Target, lysozyme from Salmonella enterica: MNCSQGESSRKAASNELCLSPPPEMLISREEQGEVSLNSIYSTKPINIQYKHTIGRNMLLKNELTTFRLNGRYTRTQCVKIQPPRKMQPTHRCLELMRAYETLSLHPYDDQTKKTITKYCQGATIGYGHLIMDSNEFKIYKNGITKSTADSLFEHDLYRFIQAVKNNVIVDLTQNEFDALVILAFNTGVRGFTHSTVLSIINGNYTKDLRSAWYAFRYSQGREMKGLVNRRTSEMKVFFDGVYIKI

Starting binder, a 64-residue minibinder: MDKEIIEIAEFLLKELRKLKVKDKNIKRKIENLEKMLKEFPSEENAIWIFKAAFRYLIKLKEEQ

Folding the sequences together gives this model.
């Protein structure tokens, strides 16, 4: 079973999408036609059978990618989609983002990279958290725990999470949402909200989505390997649901 | 096998076009997906197009 039928009984969960249970009517492909899904109960050349039950609780997953990797028939897996306004980044998303950042449990000057004992402009702690004034500095002066650093990072993500929630007008899978939060964090709120990536996802522009995403690999007119790696990691999250640091 | 998702996405877009779509913004977005698939027929792009088209199909069926 690739989809829980019990989910159709949940109140207000109508924005979930789930493909029907594993299709007993997988499409036979080899000699039968232009489109191939595995089908036990359908033959080409005359038809391609999809599950006829398309409901508001169906989840879409990368079933064809899974099929190809396995090299044989595979079950359709349900992937929940939701309005972005109802979503939050996953723990895996946060771990991946933190993996790209340097952690400091003590205040330091972002320009000199030296530990500091009094507030200065550019005072930083945790995963690049900017200390805004001397009152905040006093709170962190003697260091913080990793748990506190993690909480500061999550709080600092708020505006990027809101940028995704406020500007994406289509329902997303969790990994799609996570990837867009990472992109917004890495390119800035304005960079994200004015991006071709956002326009394509919202259905307002016709360009290759990967090319648009990959375009954020330049700094000062030069292609940067670090930016290429980040874009590649984000795209693996978005398209494949794979959370790895490149 | 690599071309199969492109053909599946094309099939889904054909089925979408058979529906009477009253919302002109949705109709335009479906047309954009068709154009995108013709201009950029890679497996990976077709996966996104299929997912986007399927979301529109579900939305339109709920409106019936």
């Amino acid at each position: 079973m690739n989809c829980s039928q019990g989910e159709s009984s949940r109140k207000a969960a109508s924005n979930e999408l789930c493909l029907s249970p594993p299709p007993e009517m997988l499409i036979s492909r080899e000699e039968q036609g232009e489109v191939s899904l595995n089908s036990i109960y359908s033959t080409k050349p005359i038809n391609i059978q999809y599950k006829h039950t398309i409901g508001r609780n169906m989840l879409l997953k990368n079933e064809l990618t899974t099929f190809r990797l396995n090299g044989r028939y595979t079950r359709t897996q349900c992937v929940k989609i939701q309005p972005p306004r109802k979503m939050q980044p996953t723990h895996r998303c946060l771990e991946l983002m933190r993996a790209y950042e340097t952690l400091s449990l003590h205040p330091y000057d972002d320009q000199t990279k030296k530990t500091i004992t009094k507030y200065c402009q550019g005072a930083t702690i945790g995963y690049g958290h900017l200390i805004m004034d001397s009152n905040e500095f006093k709170i962190y002066k003697n260091g913080i725990t990793k748990s506190t650093a993690d909480s500061l990072f999550e709080h600092d993500l708020y505006r990027f999470i809101q940028a995704v929630k406020n500007n994406v007008i289509v329902d997303l899978t969790q990994n799609e949402f996570d990837a867009l939060v990472i992109l917004a964090f890495n390119t800035g709120v304005r960079g994200f909200t004015h991006s071709t990536v956002l326009s394509i996802i919202n259905g307002n522009y016709t360009k290759d989505l990967r090319s648009a995403w990959y375009a954020f690999r330049y700094s000062q007119g030069r292609e940067m390997k670090g930016l290429v790696n980040r874009r590649t990691s984000e795209m693996k999250v978005f398209f494949d649901g794979v959370y790895i640091k490149i | 096998m690599d071309k199969e998702i492109i053909e599946i996405a094309e099939f889904l877009l054909k089925e979408l076009r058979k529906l009477k779509v009253k919302d002109k913004n949705i109709k335009r977005k479906i047309e954009n997906l068709e154009k995108m698939l013709k201009e950029f027929p890679s497996e990976e792009n077709a996966i996104w197009i299929f997912k986007a088209a399927f979301r529109y199909l579900i939305k339109l069926k709920e409106e019936q």

The site includes the target's hydrophobic Ile200, Ile201, Leu209 and Phe238, its Gly203 to Asp208 loop, its charged Glu176 and Arg210, and a helix bearing its Tyr50 and Met58. Every structure and binding outcome here is computed, not measured. Each step edits the incumbent, the best binder so far.

Step 1. Imagine changing tryptophan 48 to histidine and phenylalanine 50 to tyrosine. Trp48 packs against the target's Ile201, Leu209 and Phe238, while Phe50 has no steady partner. How would affinity compare?

Result: Predicted affinity is far lower, and no reliable pose emerges. A smaller, polar ring probably covers that hydrophobic patch poorly, though either edit could be responsible.

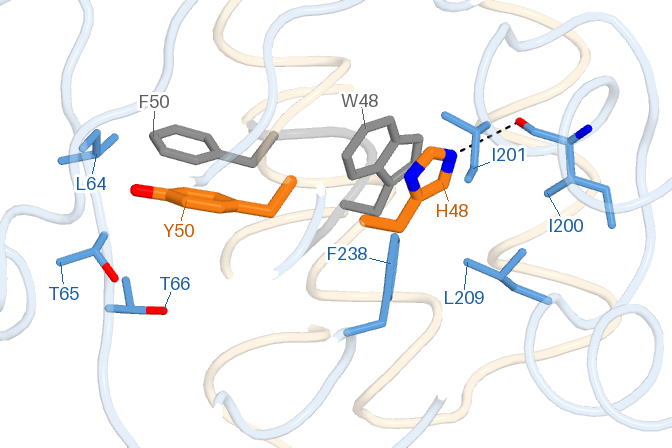
Tryptophan 48 to histidine and phenylalanine 50 to tyrosine near the target's Leu64, Ile201 and Phe238, with old side chains gray, new ones orange and target residues blue. The close-ups each come from a single predicted structure, whose polar contacts are dashed; some don't hold up in repeat predictions, and the text doesn't count them.

Step 2. Would arginine 55 to lysine, with glutamate 62 to arginine, make a better binder? Arg55 pairs with the target's Glu176, touches Ile81 and hydrogen-bonds to the Asp171 backbone. Glu62 makes no lasting contact.

Result: No, a much worse one is predicted, with no dependable placement. Lysine keeps the charge but may not bridge several partners as arginine's broad tip does; the reversal at 62 could also matter.

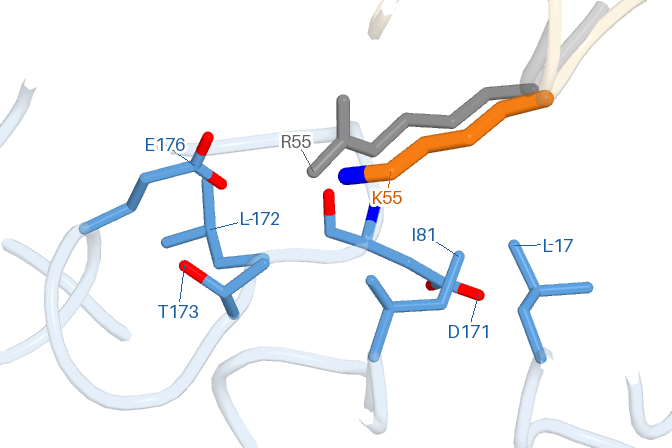
Arginine 55 to lysine, overlaid on the earlier pose, near the target's Asp171 and Glu176.

Step 3. Does glutamate 39 to arginine improve binding? Glu39 only grazes the target's Thr206.

Result: No, modelled binding is far worse, and the pose becomes uncertain. So light a contact does not explain this, but positive charge may be unwelcome near the target's Lys207.

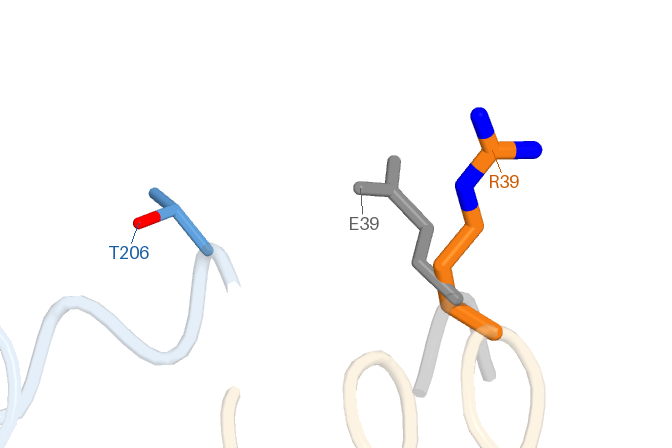
Glutamate 39 to arginine beside the target's Thr206.

Step 4. Lysine 29 to alanine, plus phenylalanine 40 to histidine: good idea or bad? Lys29 hydrogen-bonds to the target's Asn202 backbone and touches Gly203. Phe40 rests on the target's Lys207 and Asp208.

Result: Predicted binding drops. In a shifted pose, Ala29 keeps only the target's Gly203, and His40 only Asp208. Both edits plausibly loosen the hold on this loop.

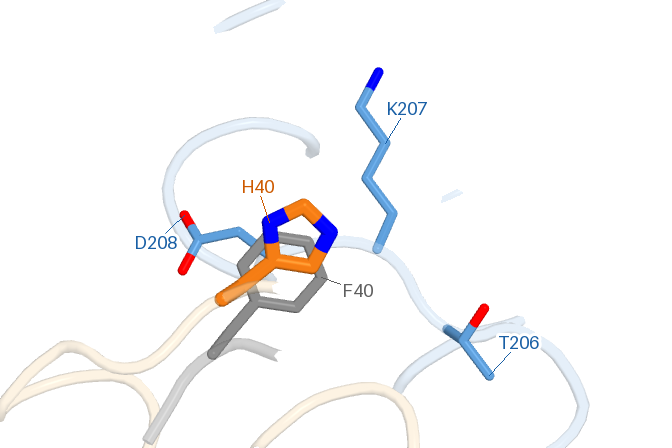
Phenylalanine 40 to histidine by the target's Thr206, Lys207 and Asp208.

Step 5. Could glutamate 7 to aspartate, with phenylalanine 54 to leucine, boost binding? Glu7 has no steady partner, and Phe54 leans on the target's Met58.

Result: Binding is expected to stay level, so the incumbent remains. The pose moves, Asp7 stays unengaged, and Leu54 meets the target's Leu17, while binder Phe11 leaves target Tyr50. One hydrophobic contact seems to substitute for another.

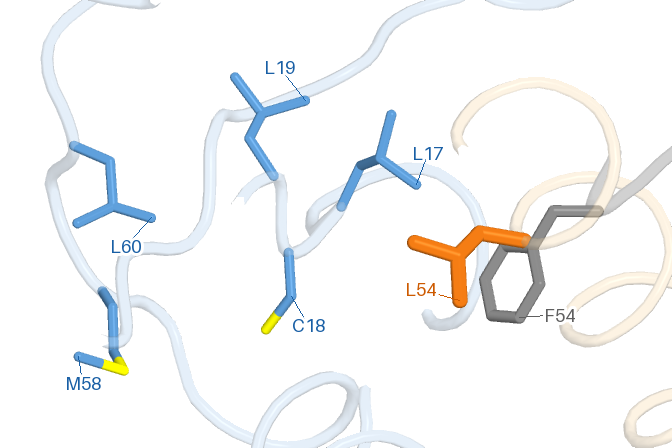
Phenylalanine 54 to leucine near the target's Leu17 and Met58.

Step 6. Picture glutamate 39 to lysine together with asparagine 45 to histidine. Glu39 skims the target's Thr206, and Asn45 brushes Asp208, Leu209 and Arg210. Where would affinity land?

Result: Far lower, by prediction, with no convincing pose. Positive charge at 39 again accompanies a loss, though the bulkier histidine may contribute.

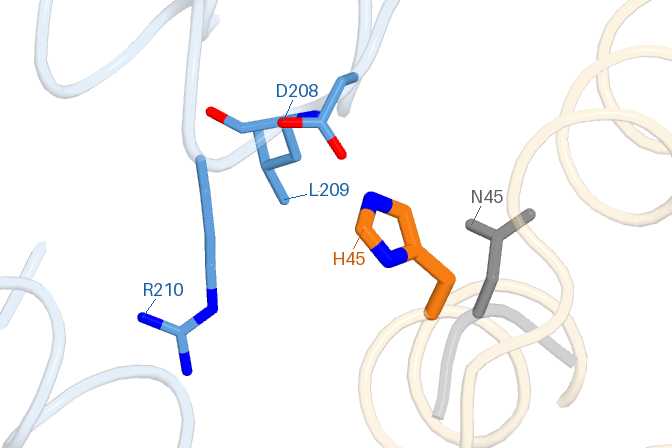
Asparagine 45 to histidine by the target's Asp208, Leu209 and Arg210.

Step 7. Would glutamate 44 to tryptophan and lysine 51 to valine give us a better binder? The old residues form salt bridges to the target's Arg210 and Glu176, respectively.

Result: No, the model gives a much worse one and cannot place it reliably. Neither hydrophobic replacement can pair with a charge, which likely explains the loss.

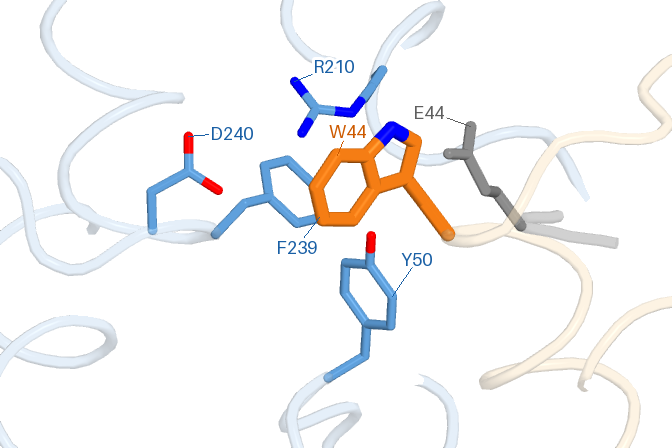
Glutamate 44 to tryptophan near the target's Arg210 and Phe239.

Step 8. Does phenylalanine 54 to tyrosine help? Phe54 sits against the target's Met58.

Result: Yes, predicted binding improves, and Tyr54 is carried forward. The binder shifts, setting the ring against the target's Leu17 and Tyr41. Leucine also reached Leu17 without a gain, so the longer, hydroxyl-tipped ring may make the difference.

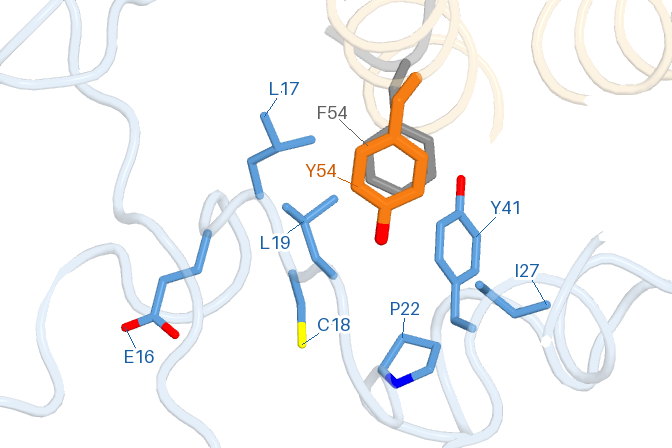
Phenylalanine 54 to tyrosine near the target's Leu17 and Tyr41.

Step 9. What about serine 42 to tyrosine with asparagine 45 to histidine? Ser42 grazes the target's Asp208. Asn45 now hydrogen-bonds to that aspartate and to the Leu209 backbone.

Result: Computed binding falls sharply. In an altered pose, Tyr42 packs against and hydrogen-bonds to the target's Asp208 and Arg210, the latter through its backbone, but His45 hardly reaches its partners. The new bonds apparently cannot repay the loss of asparagine's.

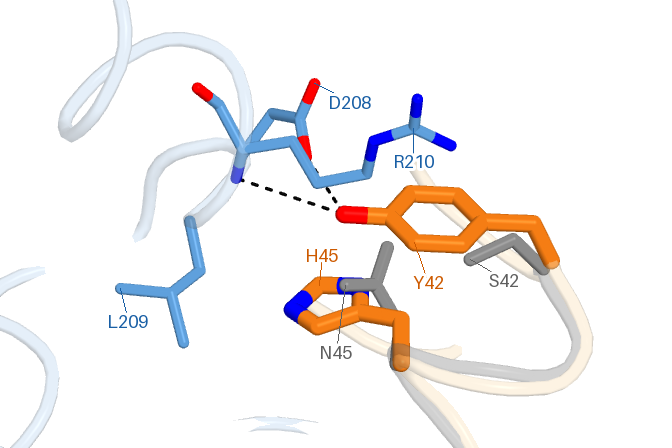
Serine 42 to tyrosine and asparagine 45 to histidine by the target's Asp208 to Arg210, with the old binder overlaid on the new pose.

Step 10. Could methionine 36 to histidine and phenylalanine 50 to tyrosine strengthen binding? Met36 lies against the target's Ile200 and Thr206, and Phe50 now touches the target's Met58.

Result: No, binding is expected to weaken greatly, and no clear pose remains. A rigid, polar ring may fit Ile200 less well than flexible methionine, although Tyr50 has now appeared in both this loss and step 1.

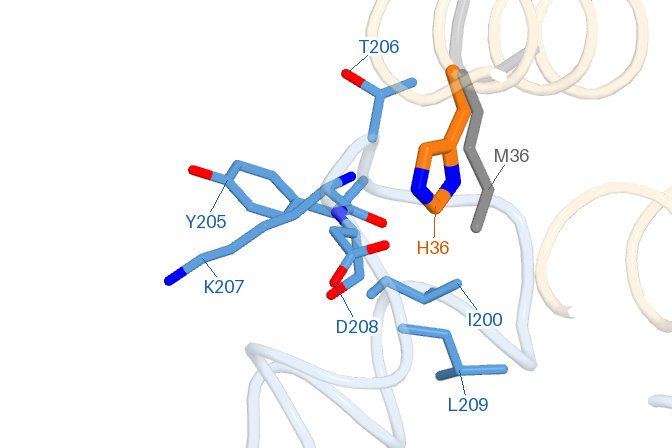
Methionine 36 to histidine, overlaid on the earlier pose, near the target's Ile200 and Thr206.

Step 11. Suppose we change phenylalanine 11 to glutamate and glutamate 44 to serine. Phe11 currently has no steady partner, while Glu44 pairs with the target's Arg210 and touches Phe239. How does affinity compare?

Result: Predicted affinity is lower, and the pose shifts. Glu11 finds no partner, and Ser44 touches the target's Arg210 without a salt bridge. That missing charge pair is the likeliest cause.

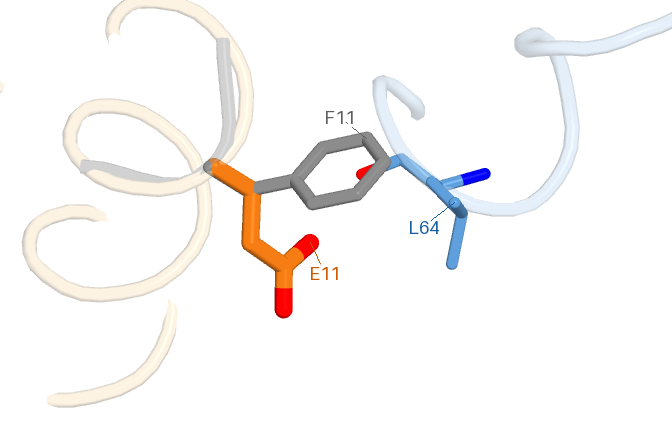
Phenylalanine 11 to glutamate near the target's Leu64, with the old binder overlaid on the new pose.

Step 12. Would methionine 36 to tyrosine plus glutamate 44 to glutamine be worth ordering? Met36 contacts the target's Ile200 and Thr206; Glu44 contacts Arg210 and Phe239.

Result: No, this is predicted to bind far worse, without a trustworthy pose. Glutamine keeps glutamate's shape but not its charge, and tyrosine may crowd the loop. Either could suffice.

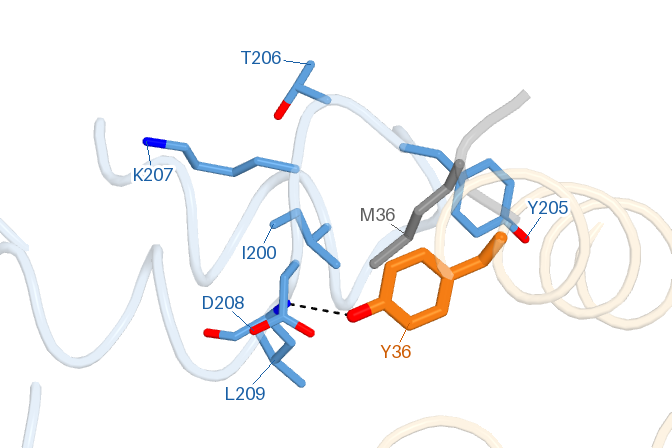
Methionine 36 to tyrosine near the target's Ile200 and Thr206.

Step 13. Do isoleucine 8 to asparagine and methionine 36 to valine improve binding? Ile8 packs against the target's Ile54 and Met58, and Met36 against Ile200 and Thr206.

Result: No, modelled binding is much worse. Asn8 merely grazes the target's Tyr73, and Val36 keeps Thr206 but loses Ile200. The displaced binder gains some packing elsewhere, yet its Lys29, Asn45 and Arg55 lose hydrogen bonds to the target's backbone. Reduced hydrophobic reach probably unseats it.

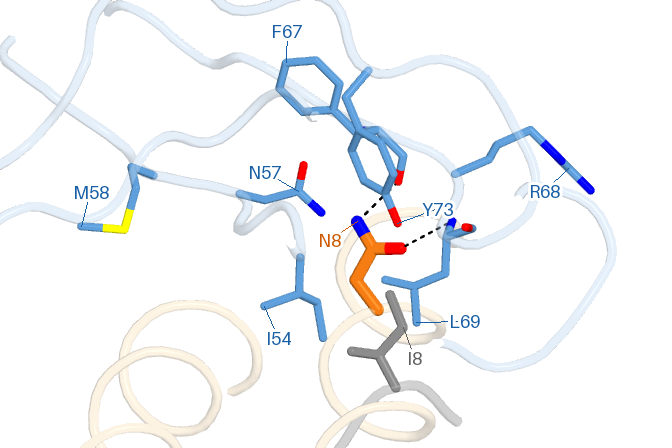
Isoleucine 8 to asparagine near the target's Ile54, Met58 and Tyr73.

Step 14. Asparagine 45 to aspartate, with glutamate 62 to lysine: wise or unwise? Asn45 hydrogen-bonds to the target's Asp208 and the Leu209 backbone, and Glu62 brushes the target's Ser14.

Result: Predicted binding drops steeply, leaving no settled pose. Aspartate lacks the amide's hydrogen-bond donor and may repel Asp208. Still, this is another loss involving positive charge at 62.

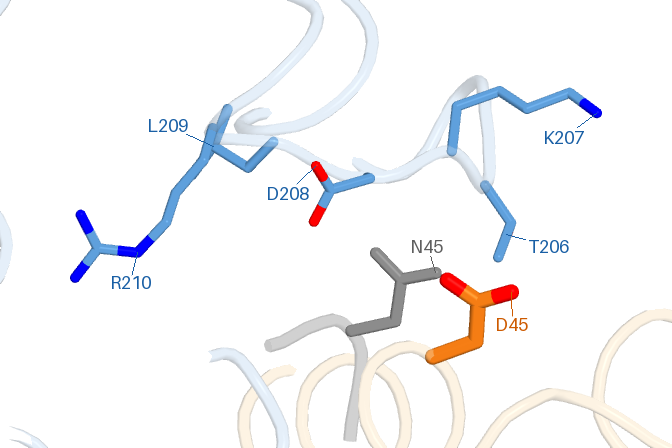
Asparagine 45 to aspartate by the target's Asp208 and Leu209.

Step 15. Could lysine 29 to arginine and lysine 51 to arginine boost binding? Lys29 engages the target's Asn202 backbone and Gly203. Lys51 pairs with the target's Glu176 and touches Leu17.

Result: Yes, binding is expected to rise, and both edits join the incumbent. As the pose adjusts, Arg29 keeps the same contacts. Arg51 leaves the target's Leu17, retains Glu176 and adds hydrogen bonds to the backbone of Phe238 and Phe239. Arginine's extra donors plausibly help, though neither edit is tested alone.

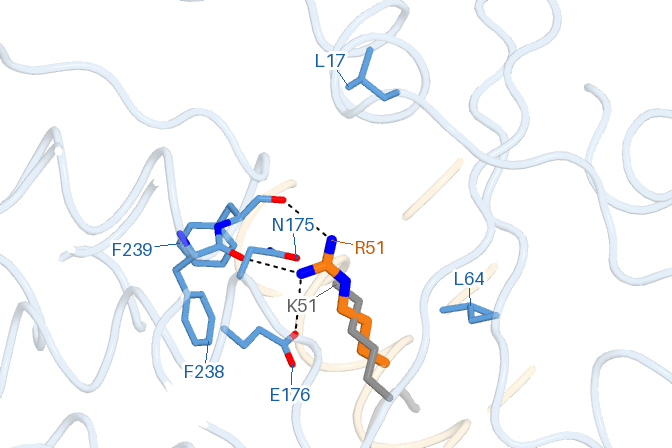
Lysine 51 to arginine near the target's Glu176, Phe238 and Phe239.

Step 16. Imagine phenylalanine 40 to tyrosine alongside phenylalanine 50 to lysine. Phe40 rests on the target's Lys207 and Asp208, and Phe50 now only skims Leu64. What happens to affinity?

Result: Predicted affinity is higher, and both edits are kept. Tyr40 adds the target's Thr206. Lys50 packs against the target's Tyr50, pairs with Glu63 and hydrogen-bonds to the Leu64 backbone. The shift also costs binder Arg29 its bond to target Asn202 and rearranges bonding around target Asp208. Lysine offers a charge pair that neither phenylalanine nor tyrosine can, but the gain may come from either edit.

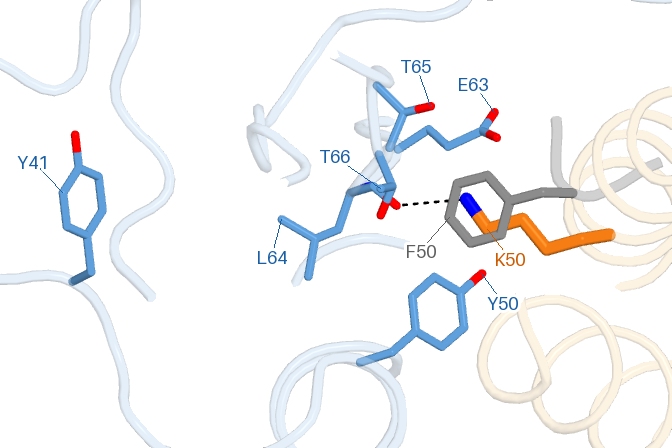
Phenylalanine 50 to lysine near the target's Tyr50, Glu63 and Leu64.

Step 17. Would arginine 28 to glutamine give a better binder? Arg28 hydrogen-bonds to the target's Asn204.

Result: No, a worse one is predicted. Gln28 holds no steady contact, and the pose shifts, trading contacts elsewhere. Glutamine is probably too short to reach Asn204.

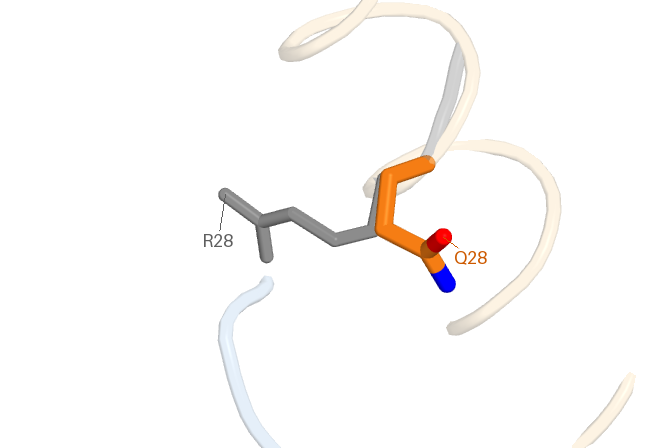
Arginine 28 to glutamine, with the old binder overlaid on the new pose and no target residue near enough to draw.

Step 18. Do tyrosine 40 to leucine and arginine 55 to isoleucine improve binding? Tyr40 covers the target's Thr206 to Asp208. Arg55 pairs with the target's Glu63 and Glu176, touches Ile81 and bonds to the Asp171 backbone.

Result: No, computed binding is far worse, with no credible pose. Isoleucine cannot make arginine's polar contacts, and leucine may cover less of the loop.

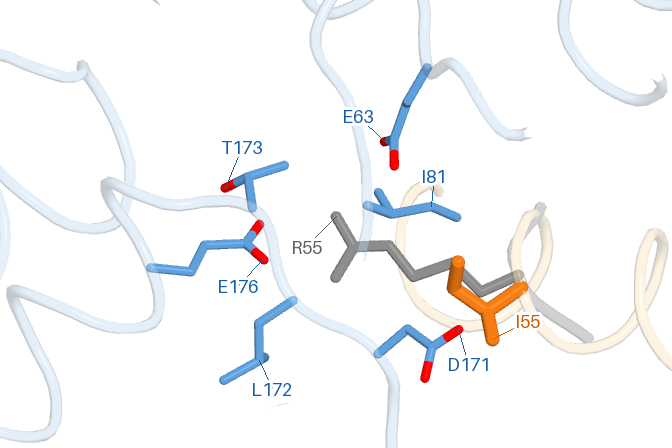
Arginine 55 to isoleucine, overlaid on the earlier pose, near the target's Glu63, Asp171 and Glu176.

The best design is therefore that of step 16, carrying Arg29, Tyr40, Lys50, Arg51 and Tyr54. Its modelled interface is confident, and it is predicted to bind far better than the start.

Final binder: MDKEIIEIAEFLLKELRKLKVKDKNIKRRIENLEKMLKEYPSEENAIWIKRAAYRYLIKLKEEQ

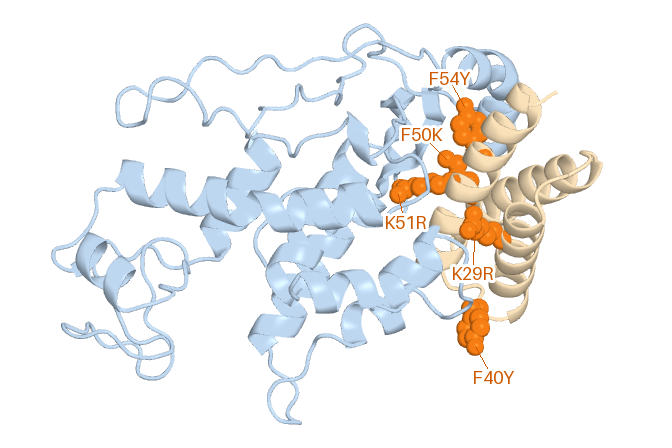
The final complex, with the target pale blue, the binder pale orange and the changed side chains as orange spheres.

What does this target want? The predictions favor hydrophobic anchors: binder Trp48 against the target's Ile201, Leu209 and Phe238, flexible Met36 against Ile200, and Ile8 against the Ile46 to Met58 helix. Binder Tyr54 suits that helix too, finally packing there and hydrogen-bonding to the target's Met58 and Asn62 backbone.

They also favor matched charges: binder Lys50, Arg51 and Arg55 facing the target's Glu63 and Glu176, and binder Glu44 facing Arg210. Along the target's Gly203 to Asp208 loop, they prefer long donors at binder positions 28 and 29, tyrosine at 40 and a small neutral amide at 45.

They argue against positive charge at binder position 39, and possibly 62, against rings or a short side chain at 36, and against replacing Glu44, Asn45, Trp48 or Arg55, even with close relatives. Since most edits come in pairs, these preferences for single positions remain largely inferences.